Q: The feature that stands out on this patch of the target is a histidine on a β-strand, with valines close by. The target is a bacterial ABM domain-containing protein, and the binder is a nanobody. Both chains are numbered sequentially from the first residue shown, so the nanobody positions may not match antibody numbering schemes.
Target: MEKVIVRYKLKPGKAAENEQLIKAVYQQLHREGMEGLSYATYKLDDGLTFMHIANYSGEGKAPLPDIEAFKAFQAGMQDRCDELPVVYHVTEIGSYNLRYDYSGSSVESDNN
Starting nanobody: EVQLVESGGGLVQAGGSLRLSCVASGIDLDDGWTAWYRQPPGNERDWVATIMGDRTSYADSVKGRFTVSRDNAKNTLYLQMNSLEPEDTATYYCWDNYYGIWGQGTLVTVSS

Predicted starting complex, target first:
């Protein structure tokens, strides 16, 4: 099991396309599921730098490349980027409330 | 079945050159997103260089001295290392994004 952080920076004007592709990845993940995967994507406040954080508890690598939407997202990545992706293989030093899910209706965030 | 094998490491004097190879088997490197990392003795594994399609990128510490390339016909990733310095001493690993796999590493020792 590895935890990775992927950082890249887009060319100006490419953020909307990249977000649309990413949203399709999450739509497919929510529809089909991928056991053992925790995955999040953030856009930094420059509007162009993106970070993906992935944890996979299964053997080897999470099978994200088997997802058609993920293939579509990765296609043309080199052409969208000013700074190519770098993968950092990281060790978690600690966490607090990251894997916390509330059941029921109360205050679940609308930040899908 | 899917495997990356590095070679070309060894002992070299400061200012010298080495060329590392990473031969892939059981996969094609046709997406072109592969990278070199290095782990200095007693330290974390650091990113060195990426090749993605026709584009390359480098860590600041190696820019101008190292060149990454890929020969798709030989299914091989290369790292040409020039003007080697003692701080370049490390085990060098290749990494493939599609499968998320590492090679076993090849040791480079740069003596002063």
């Amino acid at each position: 099991m590895e935890k990775v952080i992927v950082r890249y920076k887009l060319k100006p004007g490419k953020a909307a396309e990249n977000e649309q592709l990413i949203k399709a990845v999450y739509q497919q993940l929510h529809r089909e599921g991928m056991e053992g995967l925790s995955y999040a994507t953030y856009k930094l406040d420059d509007g162009l730098t993106f970070m993906h954080i992935a944890n996979y508890s299964g053997e080897g690598k999470a099978p994200l490349p088997d997802i058609e939407a993920f293939k579509a997202f990765q296609a043309g990545m080199q052409d969208r980027c000013d700074e190519l992706p770098v993968v950092y293989h990281v060790t978690e030093i600690g966490s607090y409330n990251l894997r916390y899910d509330y059941s029921g209706s109360s205050v679940e965030s609308d930040n899908n | 079945e899917v495997q990356l094998v590095e070679s070309g490491g060894g002992l070299v004097q400061a200012g010298g050159s080495l060329r590392l190879s990473c031969v892939a088997s059981g996969i094609d490197l046709d997406d072109g997103w592969t990278a070199w990392y290095r782990q200095p003795p007693g330290n974390e594994r650091d990113w060195v260089a990426t090749i993605m399609g026709d584009r390359t990128s480098y860590a600041d510490s190696v820019k101008g001295r190292f060149t990454v390339s890929r020969d798709n016909a030989k299914n091989t990733l290369y790292l040409q290392m020039n003007s080697l310095e003692p701080e370049d001493t490390a085990t060098y690993y290749c990494w493939d994004n599609y499968y998320g796999i590492w090679g076993q590493g090849t040791l480079v020792t740069v003596s002063s």
What does the starting design place around that histidine?

A: The histidine is the target's H89, and the binder surrounds it with aromatic side chains: Y37 and W102 from the framework and W95 from CDR3. Nearby, W33 in CDR1 covers the target's P85 and V87, W47 lies on V86, and Y37 hydrogen-bonds to the backbone of V87. In CDR2, M52 rests on M77, Q78, L84 and P85, while S57 touches L84. R55 also lies on L84, and its side chain hydrogen-bonds to the backbone of Q78, C81 and D82, although the target's positive K11 is close. At the other edge, the backbones of N97 and Y98 in CDR3 hydrogen-bond to the target's K61, and Y98 leans on P65.

Q: How far can these descriptions be trusted?

A: They are computed, not measured. Every structure and every effect on binding here is a model's prediction, with no laboratory test behind it, so whether any of these designs binds is unknown. The starting design is the first current lead.

Q: The first step pairs R55K in CDR2 with Y98A in CDR3. What happens?

A: Predicted affinity decreases sharply, and the current lead stays as it is. K55 forms a salt bridge with the target's D79 but loses arginine's hydrogen bonds to the loop backbone and its contact with L84. A98 only grazes P65, and the hydrogen bonds from the 97 and 98 backbones to K61 are gone. The binder also shifts, and Y37 leaves H89. The new salt bridge probably can't make up for such broad losses, but the two mutations aren't separated.

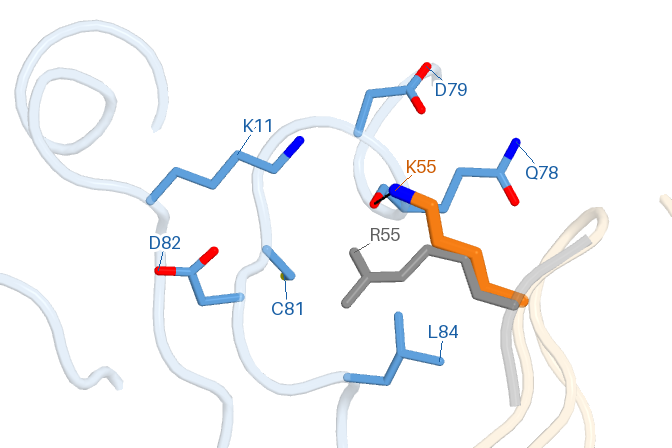
R55K beside the target's K11, Q78, D79, C81, D82 and L84, with the old side chain in gray, the new one in orange and the target's residues in blue. Throughout, dashed lines are the polar contacts of just the one model drawn; some don't hold up in repeat predictions, and the text doesn't count them.

Q: Next come R55G and T56W, neighbours in CDR2. How do they fare?

A: The modelled interaction gets much weaker, so neither is kept. R55 is the residue that hydrogen-bonds to the backbone of Q78, C81 and D82, whereas T56 makes only slight contact with L84. Glycine has no side chain to make R55's bonds, which may account for part of the drop. The model can't place the altered loop reliably, so what W56 does remains unclear.

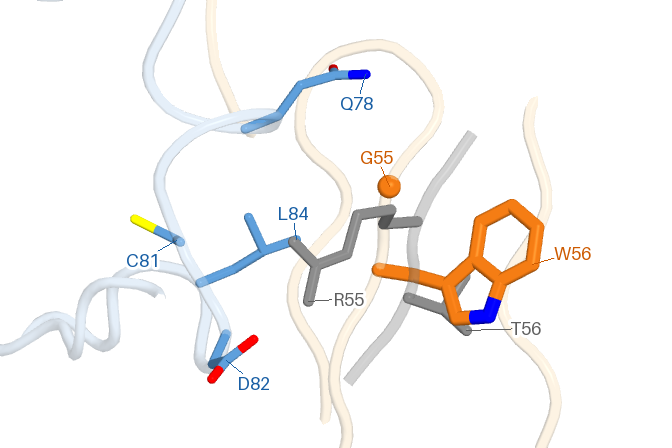
R55G and T56W near the target's Q78, C81, D82 and L84.

Q: What about W33A in CDR1 together with R55W in CDR2?

A: This step also brings a large predicted loss of affinity, and the current lead is unchanged. W33 covers P85 and V87, and R55 holds the backbone of the 78–82 stretch. Alanine is probably too small to cover the proline and valine as tryptophan does. No reliable arrangement emerges for either new residue, so the share due to W55 can't be judged.

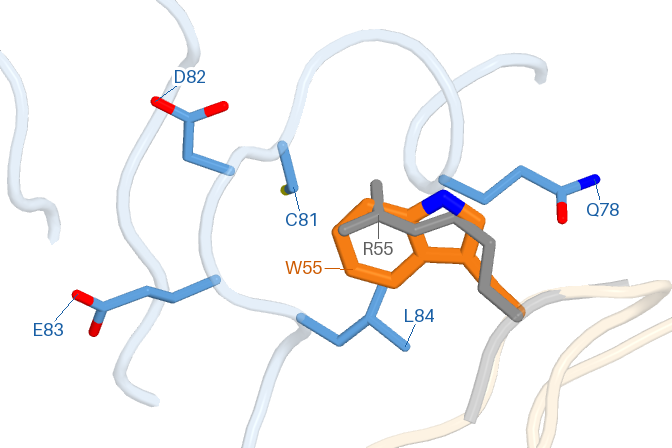
R55W laid onto the earlier design's pose, near the target's Q78, C81, D82, E83 and L84.

Q: T50L and S57T are both in CDR2. What do they do?

A: Predicted affinity falls steeply, and both are dropped. In the current lead, T50 just reaches P85, and S57 rests on L84. These look like modest changes: one swaps a polar side chain for a greasy one, and the other adds a methyl group. The model has no dependable placement for L50 or T57, and the contacts don't explain so large a fall.

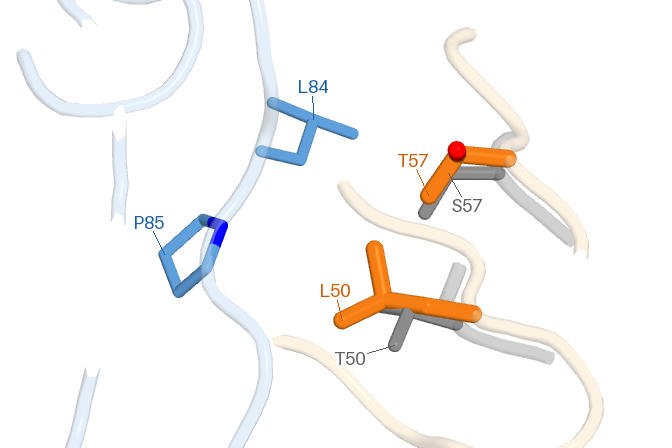
T50L and S57T near the target's L84 and P85.

Q: Two glycines change in the next step: G53L in CDR2 and G100A in CDR3. What is the result?

A: The modelled interaction weakens greatly, and the glycines stay. L53 now lies against Q78, which G53 only skims, and A100 makes slight contact with A62 instead of K61. W33 gains V6 and Y99 gains K61, but the N97 backbone loses its hydrogen bond to K61. Added bulk where glycine has none may strain the fit, though the contacts alone don't settle it.

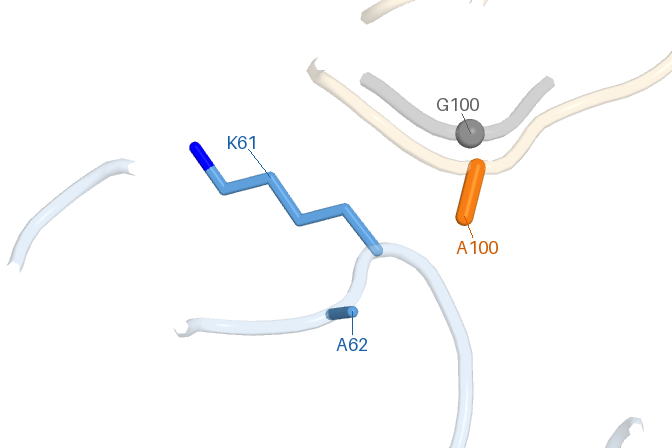
G100A near the target's K61 and A62.

Q: And S57F in CDR2 with G100Y in CDR3?

A: Predicted affinity drops by a large margin, and the current lead holds. F57 still rests on L84, as S57 does. Y100 reaches V4, A54 and F70, and the binder shifts. Y98 now meets K71 and Q74, and Y99 meets P65, but W95 leaves H89 and the N97 backbone loses K61. The large new side chain at 100 may be what pushes CDR3 out of place, although F57 could contribute.

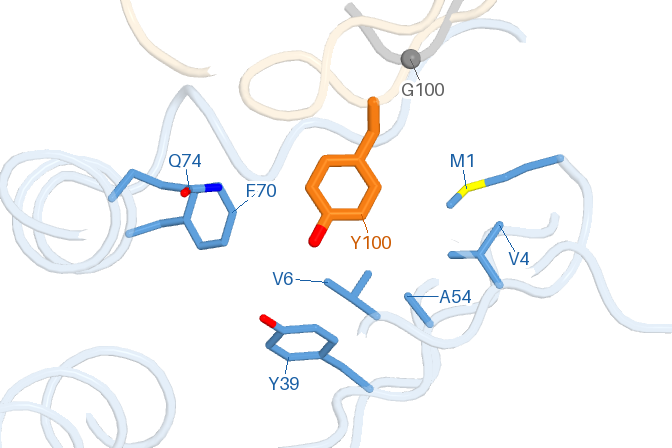
G100Y near the target's M1, V4, V6, Y39, A54, F70 and Q74.

Q: What follows from R55N in CDR2 plus W95H in CDR3?

A: A much weaker modelled interaction follows, and neither mutation is carried forward. R55 supplies the hydrogen bonds to the 78–82 backbone, and W95 lies over V87 and H89. Histidine has a smaller ring than tryptophan, so it probably covers less of that strand. The model is unsure where N55 and H95 sit, and the step can't say which change costs more.

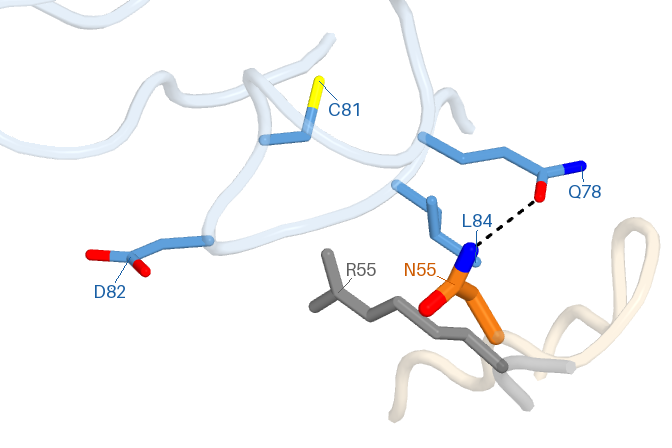
R55N near the target's Q78, C81, D82 and L84.

Q: Y98K and Y99D put charges on adjacent CDR3 positions. What is their effect?

A: Predicted affinity stays about level, so the current lead is retained. Y98 gives up its backbone hydrogen bond to K61 and its contact with P65, and K98 only brushes K61. Position 99 touches K61 lightly before and after. Attraction between the acidic D99 and the positive K61 may offset some of what is lost, but the contacts don't show this directly.

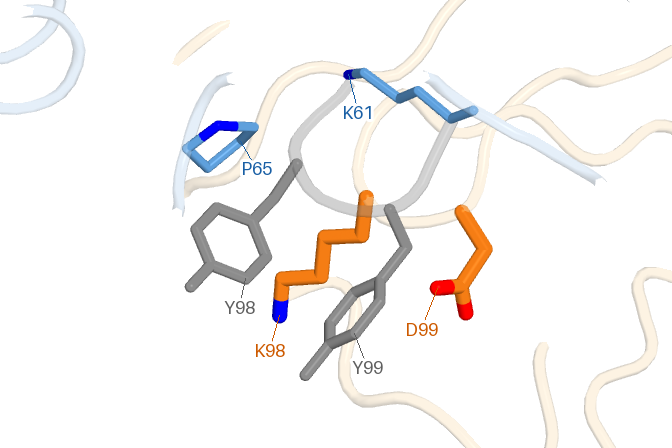
Y98K and Y99D near the target's K61 and P65.

Q: The next step is W33Y in CDR1 with N97L in CDR3. What changes?

A: Predicted affinity increases, and both mutations enter the current lead. Y33 still covers P85 and V87, and its side chain now hydrogen-bonds to the backbone of P85. L97 gives up the backbone hydrogen bond to K61 but lies against V6 and V87, where a greasy side chain plausibly suits the valines. The binder shifts too: V2 meets K61, the D31 backbone bonds to Q74, and Y37 bonds to H89 instead of the V87 backbone. W47 leaves V86, and R55 is no longer crowded by K11. The gain belongs to the pair.

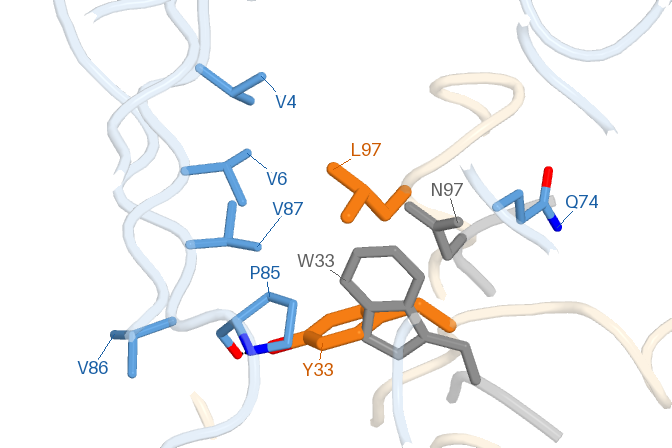
W33Y and N97L near the target's V4, V6, Q74, P85, V86 and V87.

Q: Now Y33W restores the original CDR1 residue, alongside Y58E in CDR2. How does that do?

A: The modelled interaction becomes far weaker, and Y33 stays in the current lead. W33 keeps P85 and V87 but loses the hydrogen bond to the P85 backbone, which may be part of the cost. Neither Y58 nor E58 has a lasting contact with the target, and I101 comes away from K61. The effect of the added negative charge at 58 isn't isolated.

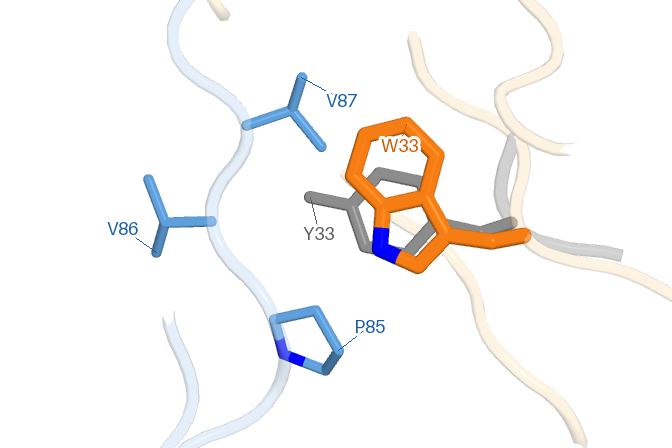
Y33W near the target's P85, V86 and V87.

Q: What if D31Y in CDR1 is combined with W95N in CDR3?

A: Predicted affinity decreases heavily, so D31 and W95 remain. In the current lead, W95 covers V4, V87 and H89, while N95 only grazes K61 and H89. The small polar asparagine is probably a poor replacement for a broad aromatic ring here. Y31 loses the backbone hydrogen bond to Q74 and finds no steady contact of its own. Y37 also loses its bond to H89, L97 leaves V6 and V2 leaves K61, while W47 regains V86.

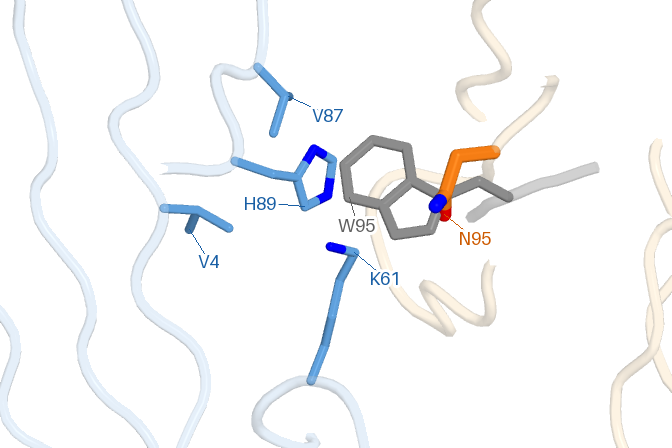
W95N near the target's V4, K61, V87 and H89.

Q: R55K returns, this time with Y99F in CDR3. Does the new setting matter?

A: The modelled interaction still gets weaker, though less drastically than when R55K was paired with Y98A; neither mutation is kept. K55 rests on Q78 and L84 but loses the backbone hydrogen bonds and sits near the like-charged K11. Y99 in the current lead contacts K61 and P65 and hydrogen-bonds to D66 and the A62 backbone; F99 keeps only K61. Phenylalanine lacks tyrosine's hydroxyl, which likely explains the lost bond to D66.

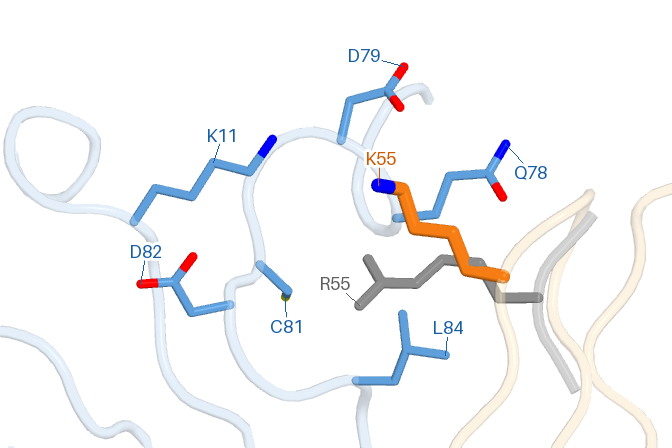
R55K near the target's K11, Q78, D79, C81, D82 and L84.

Q: And G53L with Y99K?

A: Predicted affinity falls a long way, and the current lead is untouched. G53 makes only slight contact with Q78, whereas Y99 is well engaged with K61, P65, A62 and D66. Placing K99 near the target's K61 probably sets two positive charges against each other. The model offers no trustworthy position for either new side chain, so the blame can't be divided.

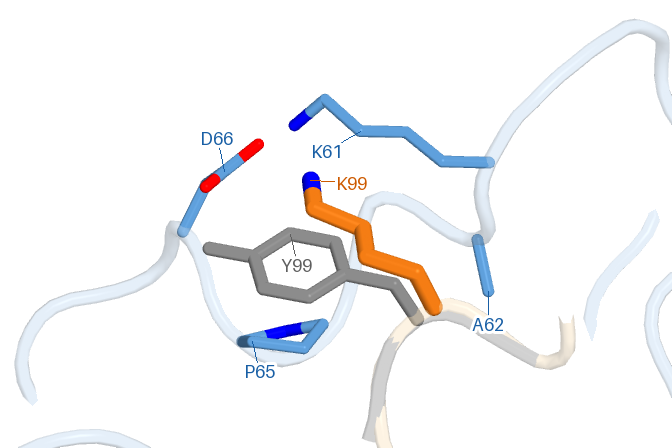
Y99K laid onto the earlier design's pose, near the target's K61, A62, P65 and D66.

Q: Next are D30S in CDR1 and M52W in CDR2. What do they bring?

A: The modelled interaction gets stronger, and both mutations join the current lead. W52 rests on M77, Q78 and P85, giving up M52's contact with L84. Its broad aromatic surface may suit the methionine and proline better. Position 30 has no steady contact before or after. Elsewhere, Y37 regains its bond to the V87 backbone, W47 returns to V86, and Y98 gains K61. V2 leaves K61, W95 leaves V4, and the D31 backbone loses Q74. M52W is the likelier contributor on contacts, but the step doesn't isolate it.

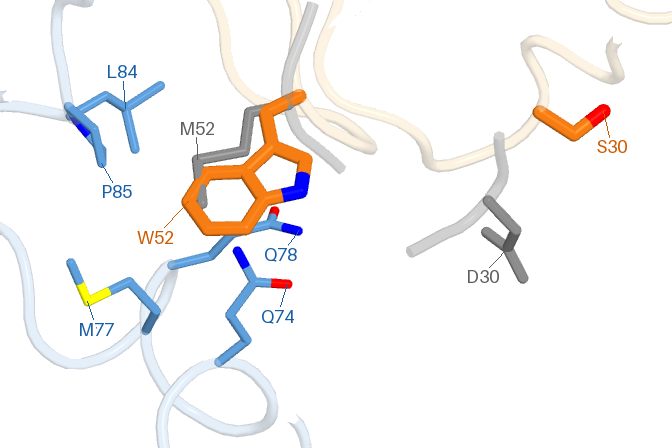
M52W and D30S near the target's Q74, M77, Q78, L84 and P85.

Q: S57R in CDR2 is then tried with Y98K in CDR3. Where does that lead?

A: To a decrease in predicted affinity, so both are left out. R57 gains a good deal: a salt bridge with E83, a hydrogen bond to the L84 backbone, and contact with L84 and V86, though R7 brings a like charge close. Y98, however, now touches K61, P65 and D66 and hydrogen-bonds to D66, and K98 merely grazes K61. Y99 leaves K61 as well. The gains around 57 probably don't repay the losses in CDR3.

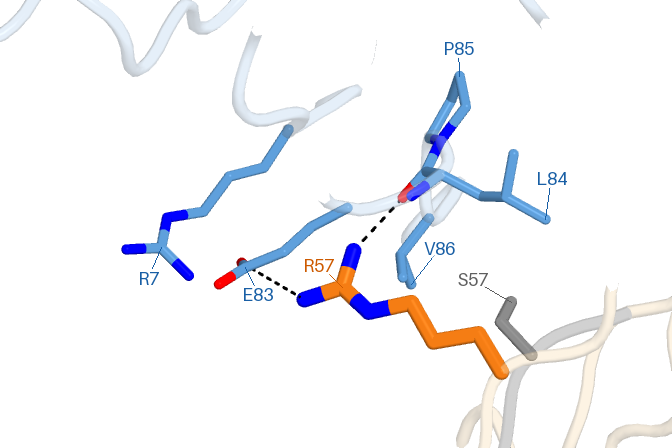
S57R near the target's R7, E83, L84, P85 and V86.

Q: What about glutamine at two positions, G53Q in CDR2 and Y99Q in CDR3?

A: The modelled interaction weakens severely, and the current lead stands. Q53 lies against Q78 and W52 regains L84, but Q99 hardly meets K61, where Y99 rests firmly. Y98 also loses K61, P65 and its hydrogen bond to D66. Without an aromatic ring, Q99 probably covers the lysine less well, though bulk at 53 may also disturb the fit.

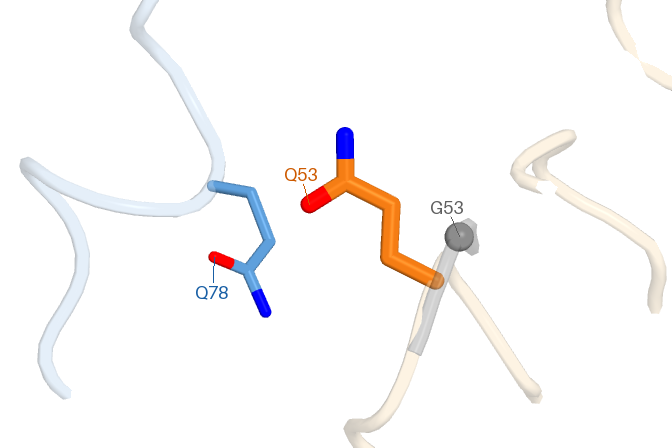
G53Q near the target's Q78.

Q: R55Q and Y98F are the next pair. What do they do?

A: They cause a large drop in predicted affinity and are not adopted. Q55 still touches Q78 and L84 but has none of R55's hydrogen bonds to the backbone; it is shorter and uncharged, which may be why. F98 loses K61 and D66, keeps P65 and meets F70 and Q74 as the binder shifts. W95 gains V4, L97 gains V87, and Y99 trades K61 for P65. Those new contacts don't rescue the prediction.

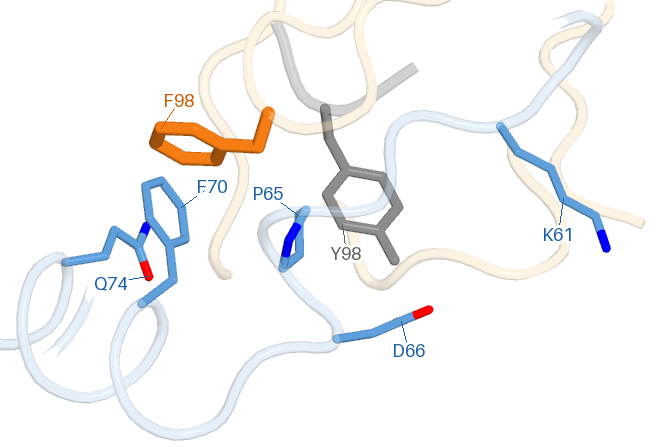
Y98F near the target's K61, P65, D66, F70 and Q74.

Q: And Y98F with Y99F, which removes both hydroxyls from the CDR3 tyrosine pair?

A: Predicted affinity again decreases greatly, and both tyrosines stay. Y98 bonds to D66 and touches K61 and P65, while Y99 rests on K61. Losing Y98's hydroxyl, and with it the bond to D66, is a plausible part of the cost. The model can't settle on a position for either phenylalanine, so their separate effects stay unknown.

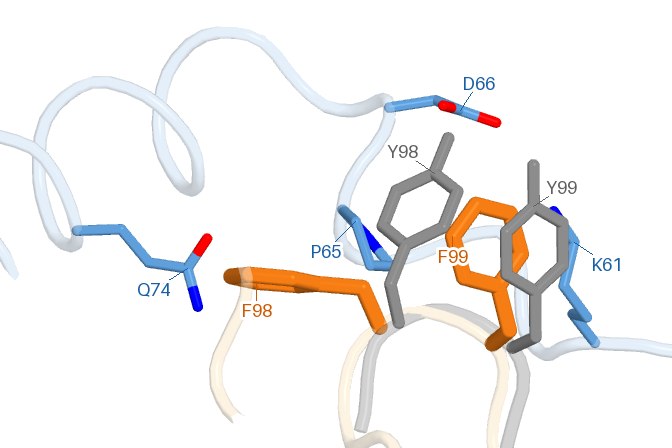
Y98F and Y99F near the target's K61, P65, D66 and Q74.

Q: Which design is the overall best?

A: It is the lead carrying W33Y, N97L, D30S and M52W, with a predicted affinity far above that of the starting design.
Final nanobody: EVQLVESGGGLVQAGGSLRLSCVASGIDLSDGYTAWYRQPPGNERDWVATIWGDRTSYADSVKGRFTVSRDNAKNTLYLQMNSLEPEDTATYYCWDLYYGIWGQGTLVTVSS

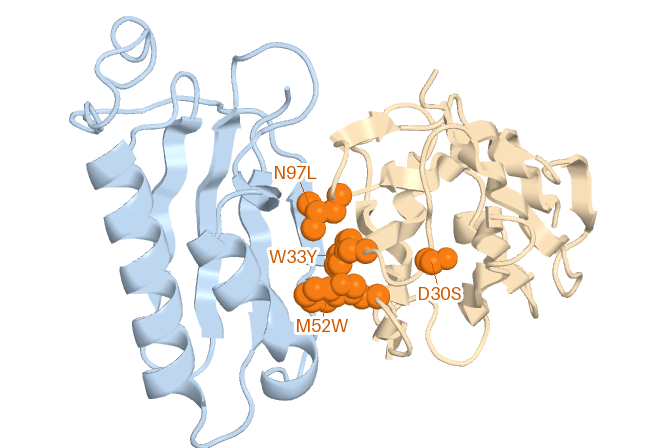
The whole final complex, with the target in pale blue, the binder in pale orange and the side chains that differ from the start as orange spheres.

Q: What does this target want from a binder, then?

A: The predictions favor aromatic cover over the strand: W95 on V87 and H89, with Y37, W47 and W102 around it. Those framework residues are never varied, so their importance is inferred from contacts alone. At 33, tyrosine is favored for covering P85 and V87 while bonding to the P85 backbone. At 52, a broad tryptophan looks suited to M77, Q78 and P85, and at 97 a greasy leucine is part of a favorable pair.

Position 55 appears to need arginine, whose side chain reaches the backbone of Q78, C81 and D82. Lysine, glycine, tryptophan, asparagine and glutamine all accompany losses, though always beside another mutation. Near K61, P65 and D66, tyrosines at 98 and 99 are favored in the final setting. The K98 and D99 pair is roughly neutral in the starting design, so that preference depends on context.

The predictions advise against shrinking W95, adding bulk at G53 or G100, and replacing S57, even when the new residue gains contacts. Each of these warnings comes from paired mutations, so single changes would be the clearest way to test them.